An arginine, with its long reach and its flat, positively charged tip, sits on a loop of our target, the human serine/threonine-protein kinase DCAMKL1. Nearby lie a short strand and part of a helix. The binder is a 125-residue nanobody with three variable loops, CDR1 to CDR3, and each mutant is made from the running best and compared with it. Nothing here is measured: structures and outcomes alike are computed predictions.

The target sequence is: GSSGSSGKKAKKVRFYRNGDRYFKGIVYAISPDRFRSFEALLADLTRTLSDNVNLPQGVRTIYTIDGLKKISSLDQLVEGESYVCGSIEPFKKLEYTKNVNPNWSVNVKTSGPSSG

The starting nanobody is: QVQLQESGGGLVQPGGSLRLSCAASGFTISDANMGWFRQAPGKEREFVAASSWWEGTTNYADSVKGRFTISTDNAKNTVYLQMNSLNSGDTAVYYCAARFALSGGLDRAKYYSYWGQGTQVTVSS

Here is the predicted structure of the unmutated complex.
Amino acid sequence: GSSGSSGKKAKKVRFYRNGDRYFKGIVYAISPDRFRSFEALLADLTRTLSDNVNLPQGVRTIYTIDGLKKISSLDQLVEGESYVCGSIEPFKKLEYTKNVNPNWSVNVKTSGPSSG
Amino acid sequence: QVQLQESGGGLVQPGGSLRLSCAASGFTISDANMGWFRQAPGKEREFVAASSWWEGTTNYADSVKGRFTISTDNAKNTVYLQMNSLNSGDTAVYYCAARFALSGGLDRAKYYSYWGQGTQVTVSS
């Protein structure tokens, strides 16, 4: 029968590196259980995404894919969306999603608040 | 909070078997990539095995392939490492590790955010 599992669902989002035309992004499961704060997420992304060339001072900023908005809290992240991680440099507009694996690159919005 | 606790290590004869356990709390193991790493004295920590439940894949270091098996018990929120045909090169502290990045390479220790305290495996006659 169905398990009694709680409805604790993580948001699945994709992160790119600012200025990196060839990085295919990395998918994260985001929830308060996994990341206690926005800063904890930034630290984890720094560990995962930074190298000597990309994000030289770590991840300091998360932009929407178009670069028009900075994300400042976990609540602002949206299931199925893509974001760009930056360090101290200005946002560079690129076609970040061009190389995304199609099985999660489509922002498929299931029935929202009207269900139920 | 996220915690990982290894157990099952010990002294074993060459050719013997051990099963390591890693009990996880503070998250559901099926929502993470889980890995086993090991470190022998004087050596860098090396990848042993990893499982990506989101992608449905498992990966093993060449040195353990065919001898070690990673598995899970989701009801107990526990990851296992079955180690068969042990030899002296397997002597190390074994660590369980977790990461919440669901994609990307599984074999790099720096990509794992949470680590257990380790359990010693010693293979000697």
């Amino acid at each position: 029968g169905s398990s009694g599992s709680s409805g604790k669902k993580a948001k699945k989002v994709r992160f790119y590196r600012n200025g990196d035309r060839y990085f295919k992004g990395i998918v994260y499961a985001i929830s308060p259980d996994r990341f206690r704060s926005f800063e904890a997420l930034l630290a984890d992304l720094t560990r995962t995404l930074s190298d000597n060339v990309n994000l030289p001072q770590g991840v300091r900023t998360i932009y929407t894919i178009d670069g028009l908005k900075k994300i400042s809290s976990l609540d602002q992240l949206v299931e199925g969306e893509s974001y760009v991680c930056g360090s101290i440099e200005p946002f560079k507009k690129l076609e970040y999603t061009k190389n995304v694996n199609p099985n999660w690159s489509v922002n498929v919005k299931t029935s929202g608040p009207s269900s139920g | 909070q996220v915690q990982l606790q290894e157990s099952g290590g010990g002294l074993v004869q060459p050719g013997g078997s051990l099963r390591l356990s890693c009990a996880a709390s503070g998250f559901t193991i099926s929502d993470a990539n889980m890995g086993w790493f090991r470190q022998a004295p004087g050596k860098e920590r090396e990848f042993v095995a990893a499982s990506s439940w989101w992608e449905g894949t498992t990966n093993y270091a060449d040195s353990v392939k065919g001898r070690f098996t990673i598995s899970t018990d989701n009801a107990k929120n526990t990851v296992y490492l079955q180690m068969n045909s042990l030899n002296s090169g397997d002597t190390a502290v074994y660590y369980c590790a977790a990461r919440f990045a669901l994609s990307g390479g599984l074999d790099r220790a720096k990509y794992y955010s949470y680590w257990g305290q380790g359990t010693q495996v010693t293979v000697s006659s």

Residues are numbered sequentially along each chain, without an antibody numbering scheme. The starting design, our first running best, has no reliably predicted position on the target.

The binder bearing L102V, in CDR3, is predicted to engage the target less tightly than the starting design does. Valine is shorter than leucine and branches closer to the backbone, but neither design is placed with confidence, so contacts cannot explain the difference. Leucine stays.

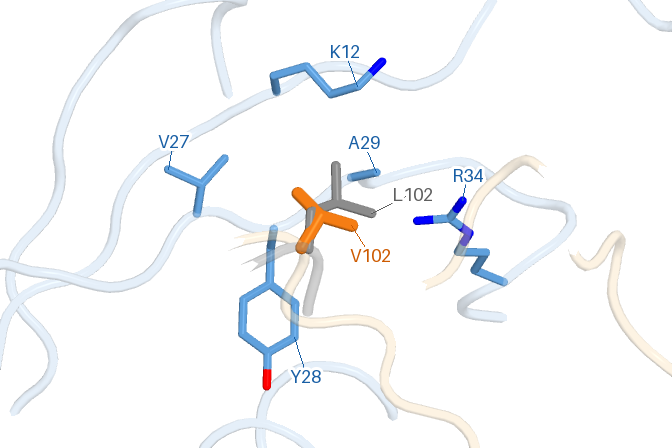
L102V is shown with target Lys12, Val27, Tyr28, Ala29 and Arg34, with the old side chain gray, the new one orange and the target's residues blue. Here and below, any dashes link polar atoms that lie close in one sampled model; the description keeps to bonds found in a majority of the models.

Swap in A32S, in CDR1, and the nanobody ends up a far stronger predicted binder. Serine adds only a hydroxyl to alanine, yet the complex now has a definite arrangement, in which binder Ser32 hydrogen-bonds to the target's loop arginine, Arg34. That bond plausibly helps settle the nanobody in place. This mutant becomes the running best.

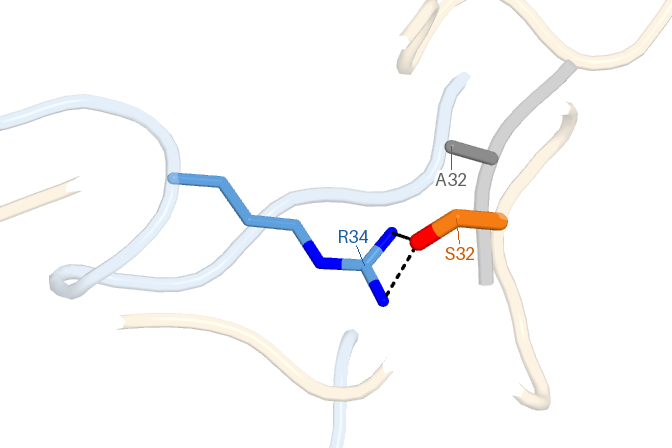
A32S is shown beside target Arg34.

The likely effect of Y114E, in CDR3, is that binding gets neither stronger nor weaker. Binder Tyr114 hydrogen-bonds to the backbone of target Arg34, whereas glutamate finds no steady partner. Elsewhere, binder Asp31 gains a salt bridge to target Lys12 and binder Tyr111 leaves target Thr48, so gains and losses may cancel. The substitution is not kept.

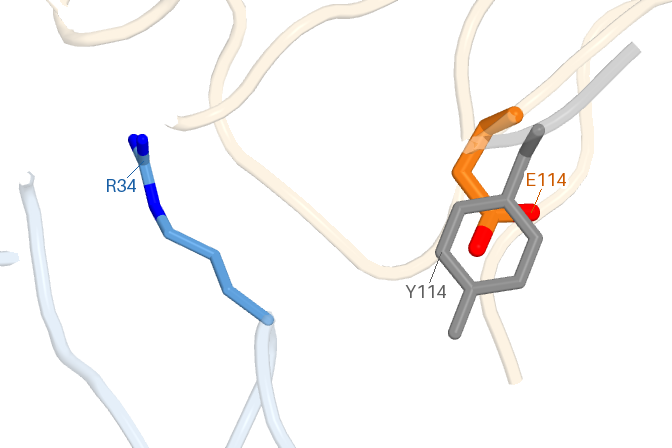
Y114E is shown beside target Arg34.

The binder bearing L102V, this time alongside Ser32, is predicted to engage the target far less tightly than the running best does. Binder Leu102 nestles against target Lys12, Val27, Tyr28 and Ala29, and its backbone hydrogen-bonds to that of Val27. With valine, no reliable complex emerges, perhaps because the shorter side chain cannot span this patch. Leucine stays.

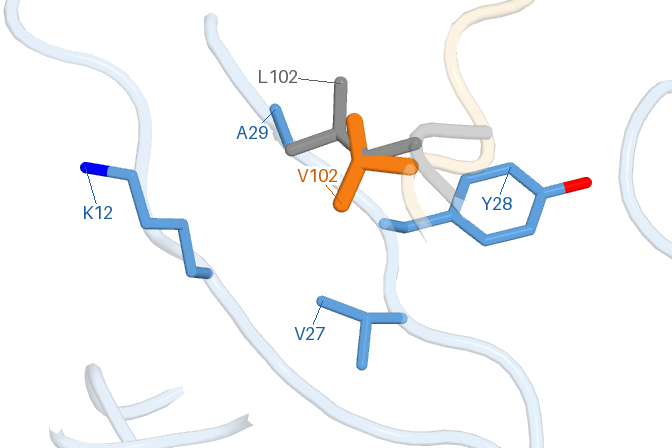
L102V is shown with target Lys12, Val27, Tyr28 and Ala29.

Swap in D31T and L102I, and the nanobody ends up a weaker predicted binder, with its placement uncertain. Threonine cannot reproduce the salt bridge from binder Asp31, in CDR1, to target Arg34. Isoleucine keeps leucine's size but moves its branch, which may fit the target strand less well. Either could be responsible, and both are dropped.

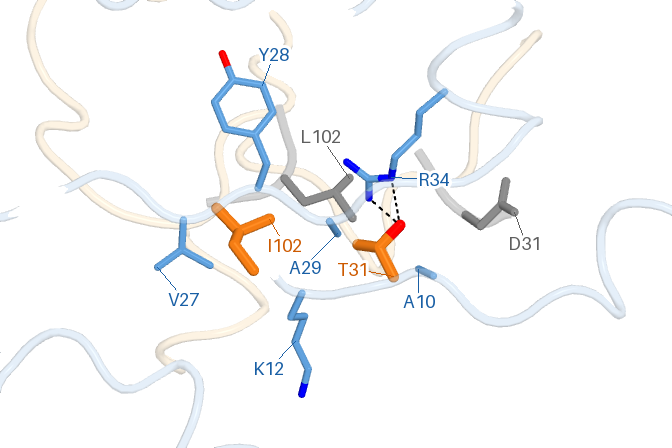
D31T and L102I are shown with target Ala10, Lys12, Val27 to Ala29, and Arg34.

The likely effect of L102E with S103M is that binding gets much weaker. Glutamate brings a charge to the largely nonpolar contacts of binder Leu102. Methionine removes the hydroxyl with which binder Ser103 bonds to the backbone of target Val27. Both are plausible reasons why the mutant has no dependable position, and neither is kept.

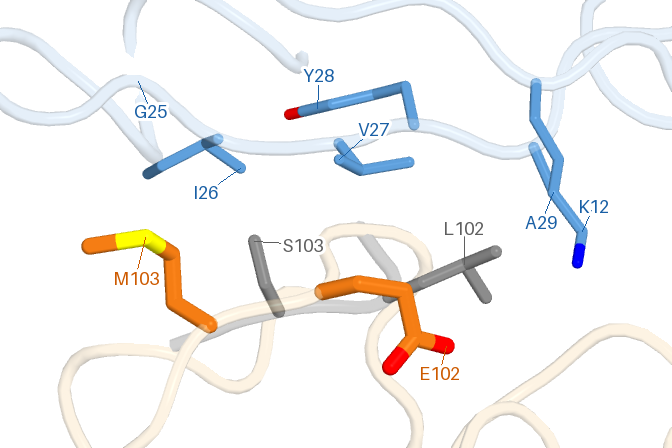
L102E and S103M are shown with target Lys12 and Gly25 to Ala29.

The binder bearing T28S, in CDR1, is expected to engage the target about as tightly as the running best does. Binder Thr28 makes a backbone hydrogen bond to target Arg34, which serine only grazes. A new salt bridge between binder Asp31 and target Lys12 may compensate. Threonine is retained.

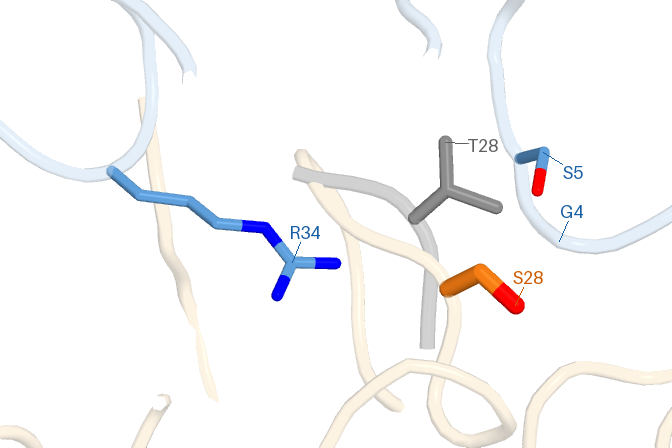
T28S is shown with target Gly4, Ser5 and Arg34.

Swap in D31Q and G104A, and the nanobody ends up a far stronger predicted binder. Binder Gln31 gives up the salt bridge to target Arg34 but keeps the backbone hydrogen bond. In CDR3, Ala104 sets its methyl against target Ile26, where glycine had no lasting contact.

The nanobody also shifts. Its Arg99 gains a hydrogen bond to target Thr48, and its Ser103 pairs backbone to backbone with target Val27, while its Trp54 and Tyr111 come away from target Lys12 and Thr48, respectively. A closer fit along the strand may explain the gain, though neither substitution can be credited alone. Both enter the running best.

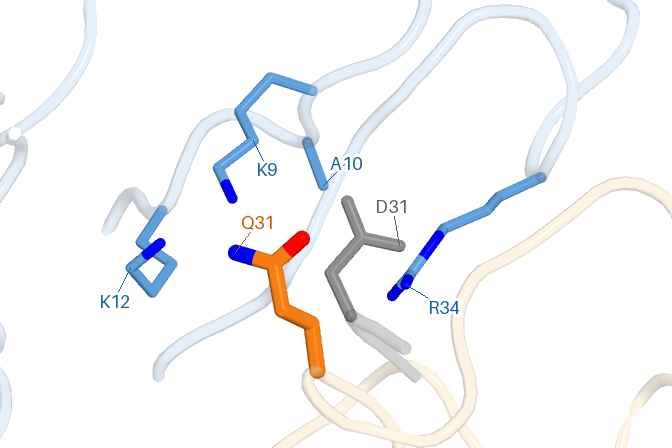
D31Q is shown with target Lys9, Ala10, Lys12 and Arg34.

The likely effect of Y111V, in CDR3, is that binding gets much weaker. Binder Tyr111 only brushes target Arg47 at this stage, yet with valine the complex is no longer well defined. The contacts do not explain this, although the ring might support the shape of CDR3 itself. Tyrosine stays.

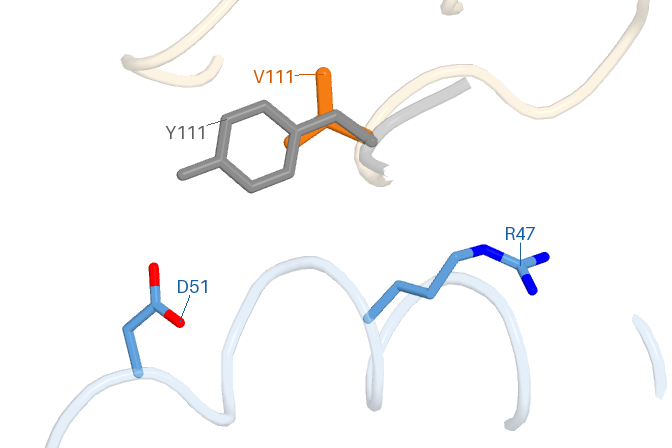
Y111V is overlaid on the earlier design's pose, with target Arg47 and Asp51.

The binder bearing S32R is predicted to engage the target far less tightly than the running best does. Binder Ser32 offers a small hydroxyl to target Arg34. An arginine there would probably crowd that partner and repel its positive charge. The mutant finds no convincing placement and is discarded.

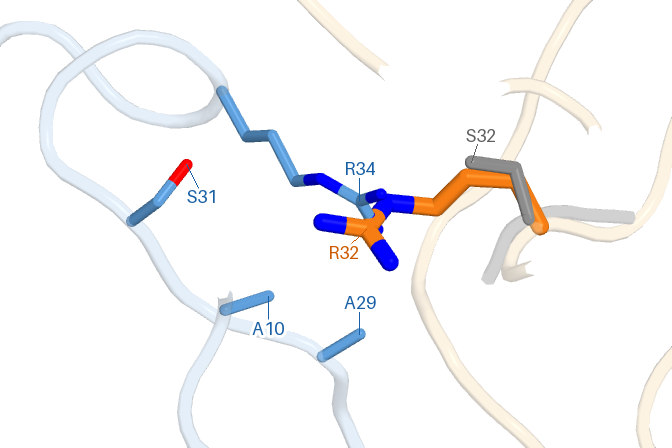
S32R is overlaid on the earlier design's pose, with target Ala10, Ala29, Ser31 and Arg34.

Swap in L102N and the nanobody ends up a far weaker predicted binder, without a settled position. Asparagine resembles leucine in outline, but its polar amide is costly to remove from water. This suggests that the target patch around Val27 and Ala29 needs a nonpolar partner as well as a matching shape. Leucine stays.

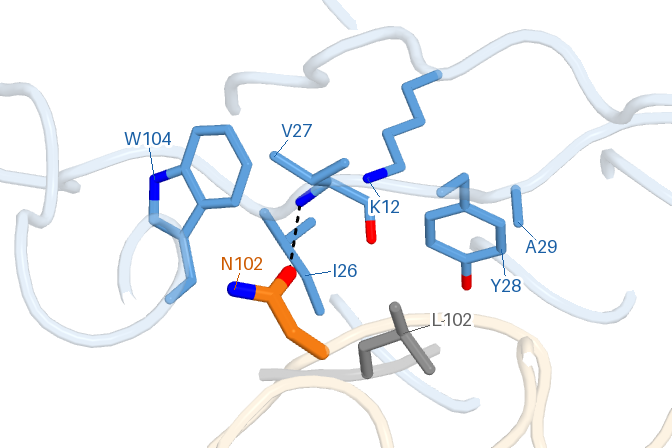
L102N is shown with target Lys12, Ile26 to Ala29, and Trp104.

The likely effect of S103L with S113T, both in CDR3, is that binding gets much weaker. Binder Ser103 holds target Val27 through both backbone and hydroxyl, and binder Ser113 hydrogen-bonds to target Asp44 on the helix. Leucine removes one hydroxyl, and threonine adds a methyl beside the other. Either might account for the loss of a reliable complex, and both are dropped.

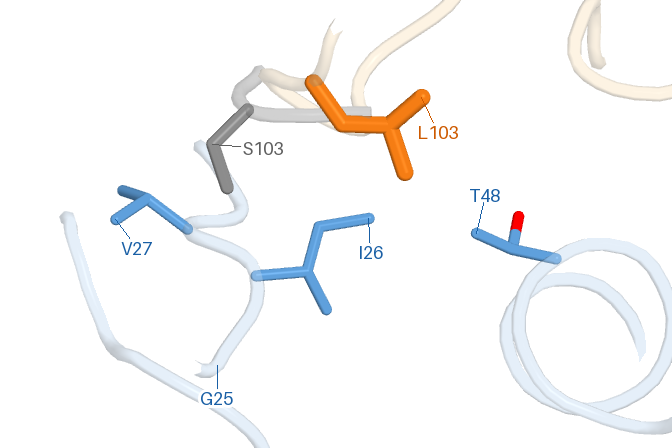
S103L is shown with target Gly25, Ile26, Val27 and Thr48.

The binder bearing W53M and Y114D is predicted to engage the target more tightly than the running best does. In CDR2, Trp53 rests against target Lys12, while Met53 has no steady contact here. Binder Asp114 trades tyrosine's bond to the backbone of target Arg34 for packing and a salt bridge with that residue.

As the nanobody shifts, its Thr28, Gln31 and Ser32 lose their hydrogen bonds to target Arg34. Its Trp54 regains target Lys12, its Phe100 meets target Ser31, and its Lys110 makes a backbone hydrogen bond to target Arg47. The salt bridge is a tempting explanation, but two substitutions arrive together, and glutamate at 114 brought no gain in an earlier background. Both substitutions are carried forward.

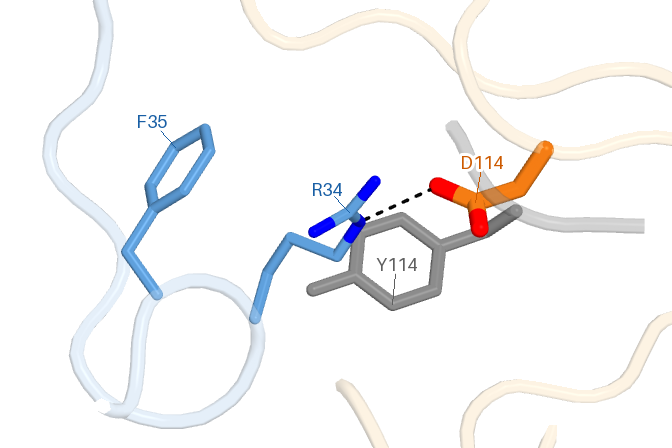
Y114D is shown with target Arg34 and Phe35.

Swap in Y111V and D114Y, and the nanobody ends up a far weaker predicted binder that cannot be placed reliably. Binder Tyr111 now lies against target Ile26 and Thr48, so this mutant removes a packing ring along with the charge that pairs with target Arg34. Y111V was damaging alone earlier, but the shares here are unknown. Neither is kept.

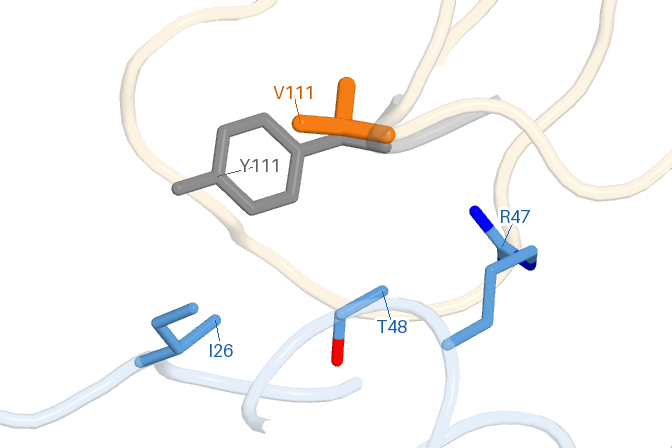
Y111V is overlaid on the earlier design's pose, with target Ile26, Arg47 and Thr48.

The likely effect of E55S with D114Y is that binding gets much weaker. Binder position 55, in CDR2, has no steady target contact before or after. Tyr114 exchanges the salt bridge for its old bond to the backbone of target Arg34, and the nanobody shifts. Its Thr28 and Gln31 bond to that arginine again, and its Ser113 to target Asp44, but its Phe100 leaves target Ser31 and its Lys110 leaves target Arg47 and Thr48. This points toward the value of Asp114, though an indirect effect of E55S remains possible. The running best stands.

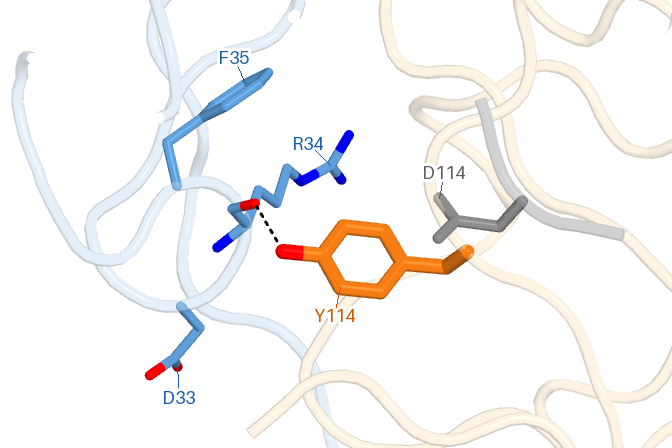
D114Y is shown with target Asp33, Arg34 and Phe35.

The binder bearing F100L, in CDR3, is predicted to engage the target far less tightly than the running best does. Binder Phe100 pairs its backbone with target Ala29 and presses against target Ser31, Arg34 and Phe35. Leucine is also hydrophobic, yet gives no trustworthy complex, suggesting that this loop needs a broad, flat ring. Phenylalanine stays.

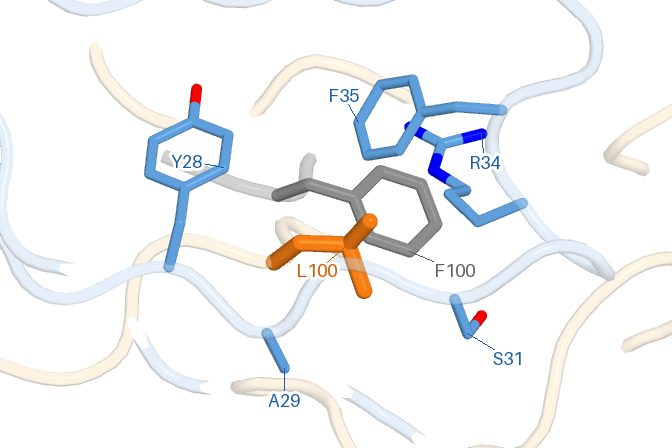
F100L is shown with target Tyr28, Ala29, Ser31, Arg34 and Phe35.

Swap in F100M and Y111K, and the nanobody ends up a far weaker predicted binder, again without a definite position. Flexible chains replace two rings, one against the target's Arg34 loop and one against its Ile26 and Thr48, and lysine adds a charge. Lost packing at either site could explain the result. Both are discarded.

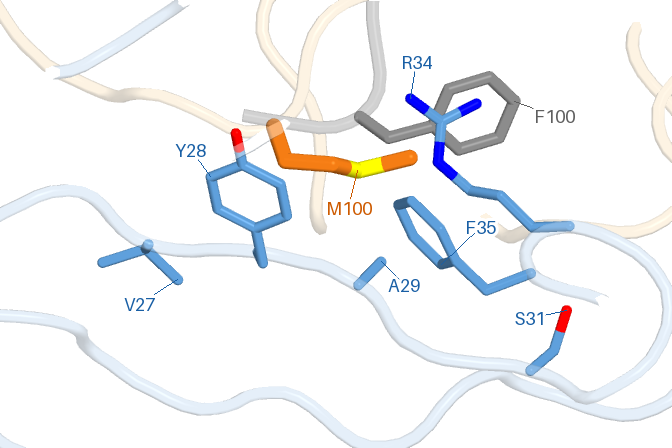
F100M is shown with target Val27 to Ala29, Ser31, Arg34 and Phe35.

The likely effect of R99L, in CDR3, is that binding gets stronger. Binder Arg99 no longer has a steady target contact, and leucine makes none, so the benefit is presumably indirect, perhaps through the shape of CDR3. Binder Ser103 regains its backbone pairing with target Val27, and binder Tyr111 gains a backbone hydrogen bond to target Arg47, while binder Lys110 slips off target Thr48. The substitution is kept.

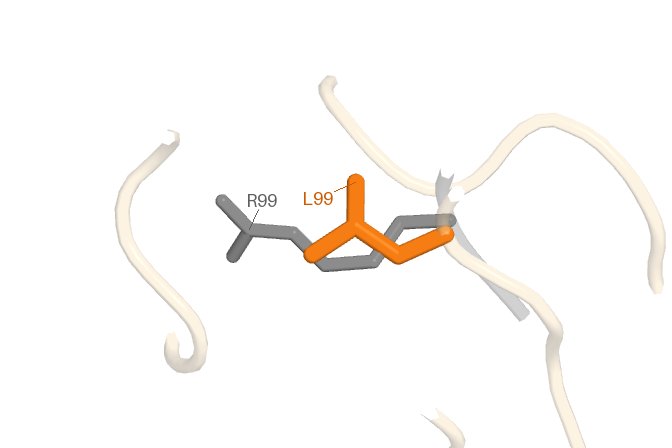
R99L is shown with no target residue close enough to be drawn.

This mutant is the best design overall. It carries D31Q, A32S, W53M, R99L, G104A and Y114D, has a confidently modelled interface, and is predicted to bind far more strongly than the starting nanobody.

Its sequence is: QVQLQESGGGLVQPGGSLRLSCAASGFTISQSNMGWFRQAPGKEREFVAASSMWEGTTNYADSVKGRFTISTDNAKNTVYLQMNSLNSGDTAVYYCAALFALSAGLDRAKYYSDWGQGTQVTVSS

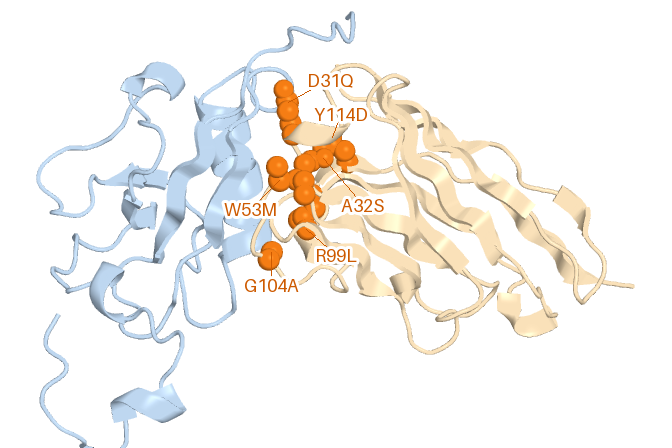
The whole final complex is shown with the target pale blue, the binder pale orange and the side chains that differ from the start as orange spheres.

The predictions favor a binder whose CDR3 runs along the target strand, pairing backbone to backbone with target Val27 and Ala29. They favor an aromatic ring at binder position 100, against target Ser31, Arg34 and Phe35, and leucine at 102, against target Lys12 and Val27 to Ala29. A small hydroxyl appears to suit binder position 103, although it is never changed alone. Binder Tyr111 meets the helix at target Arg47 and Thr48, and a short acidic side chain at binder position 114 pairs with target Arg34, again on evidence from combined substitutions. Around this core, binder Gln31 touches target Ala10 and Ser31, binder Met53 and Trp54 both finish against target Lys12, and binder Val2 rests on target Arg34.

The predictions also favor serine at binder position 32 and leucine at 99, though neither is among the final contacts. They argue against a bulky positive residue at 32, a shorter or polar replacement at 102, and giving up the ring at 100 or 111, even for another hydrophobic side chain.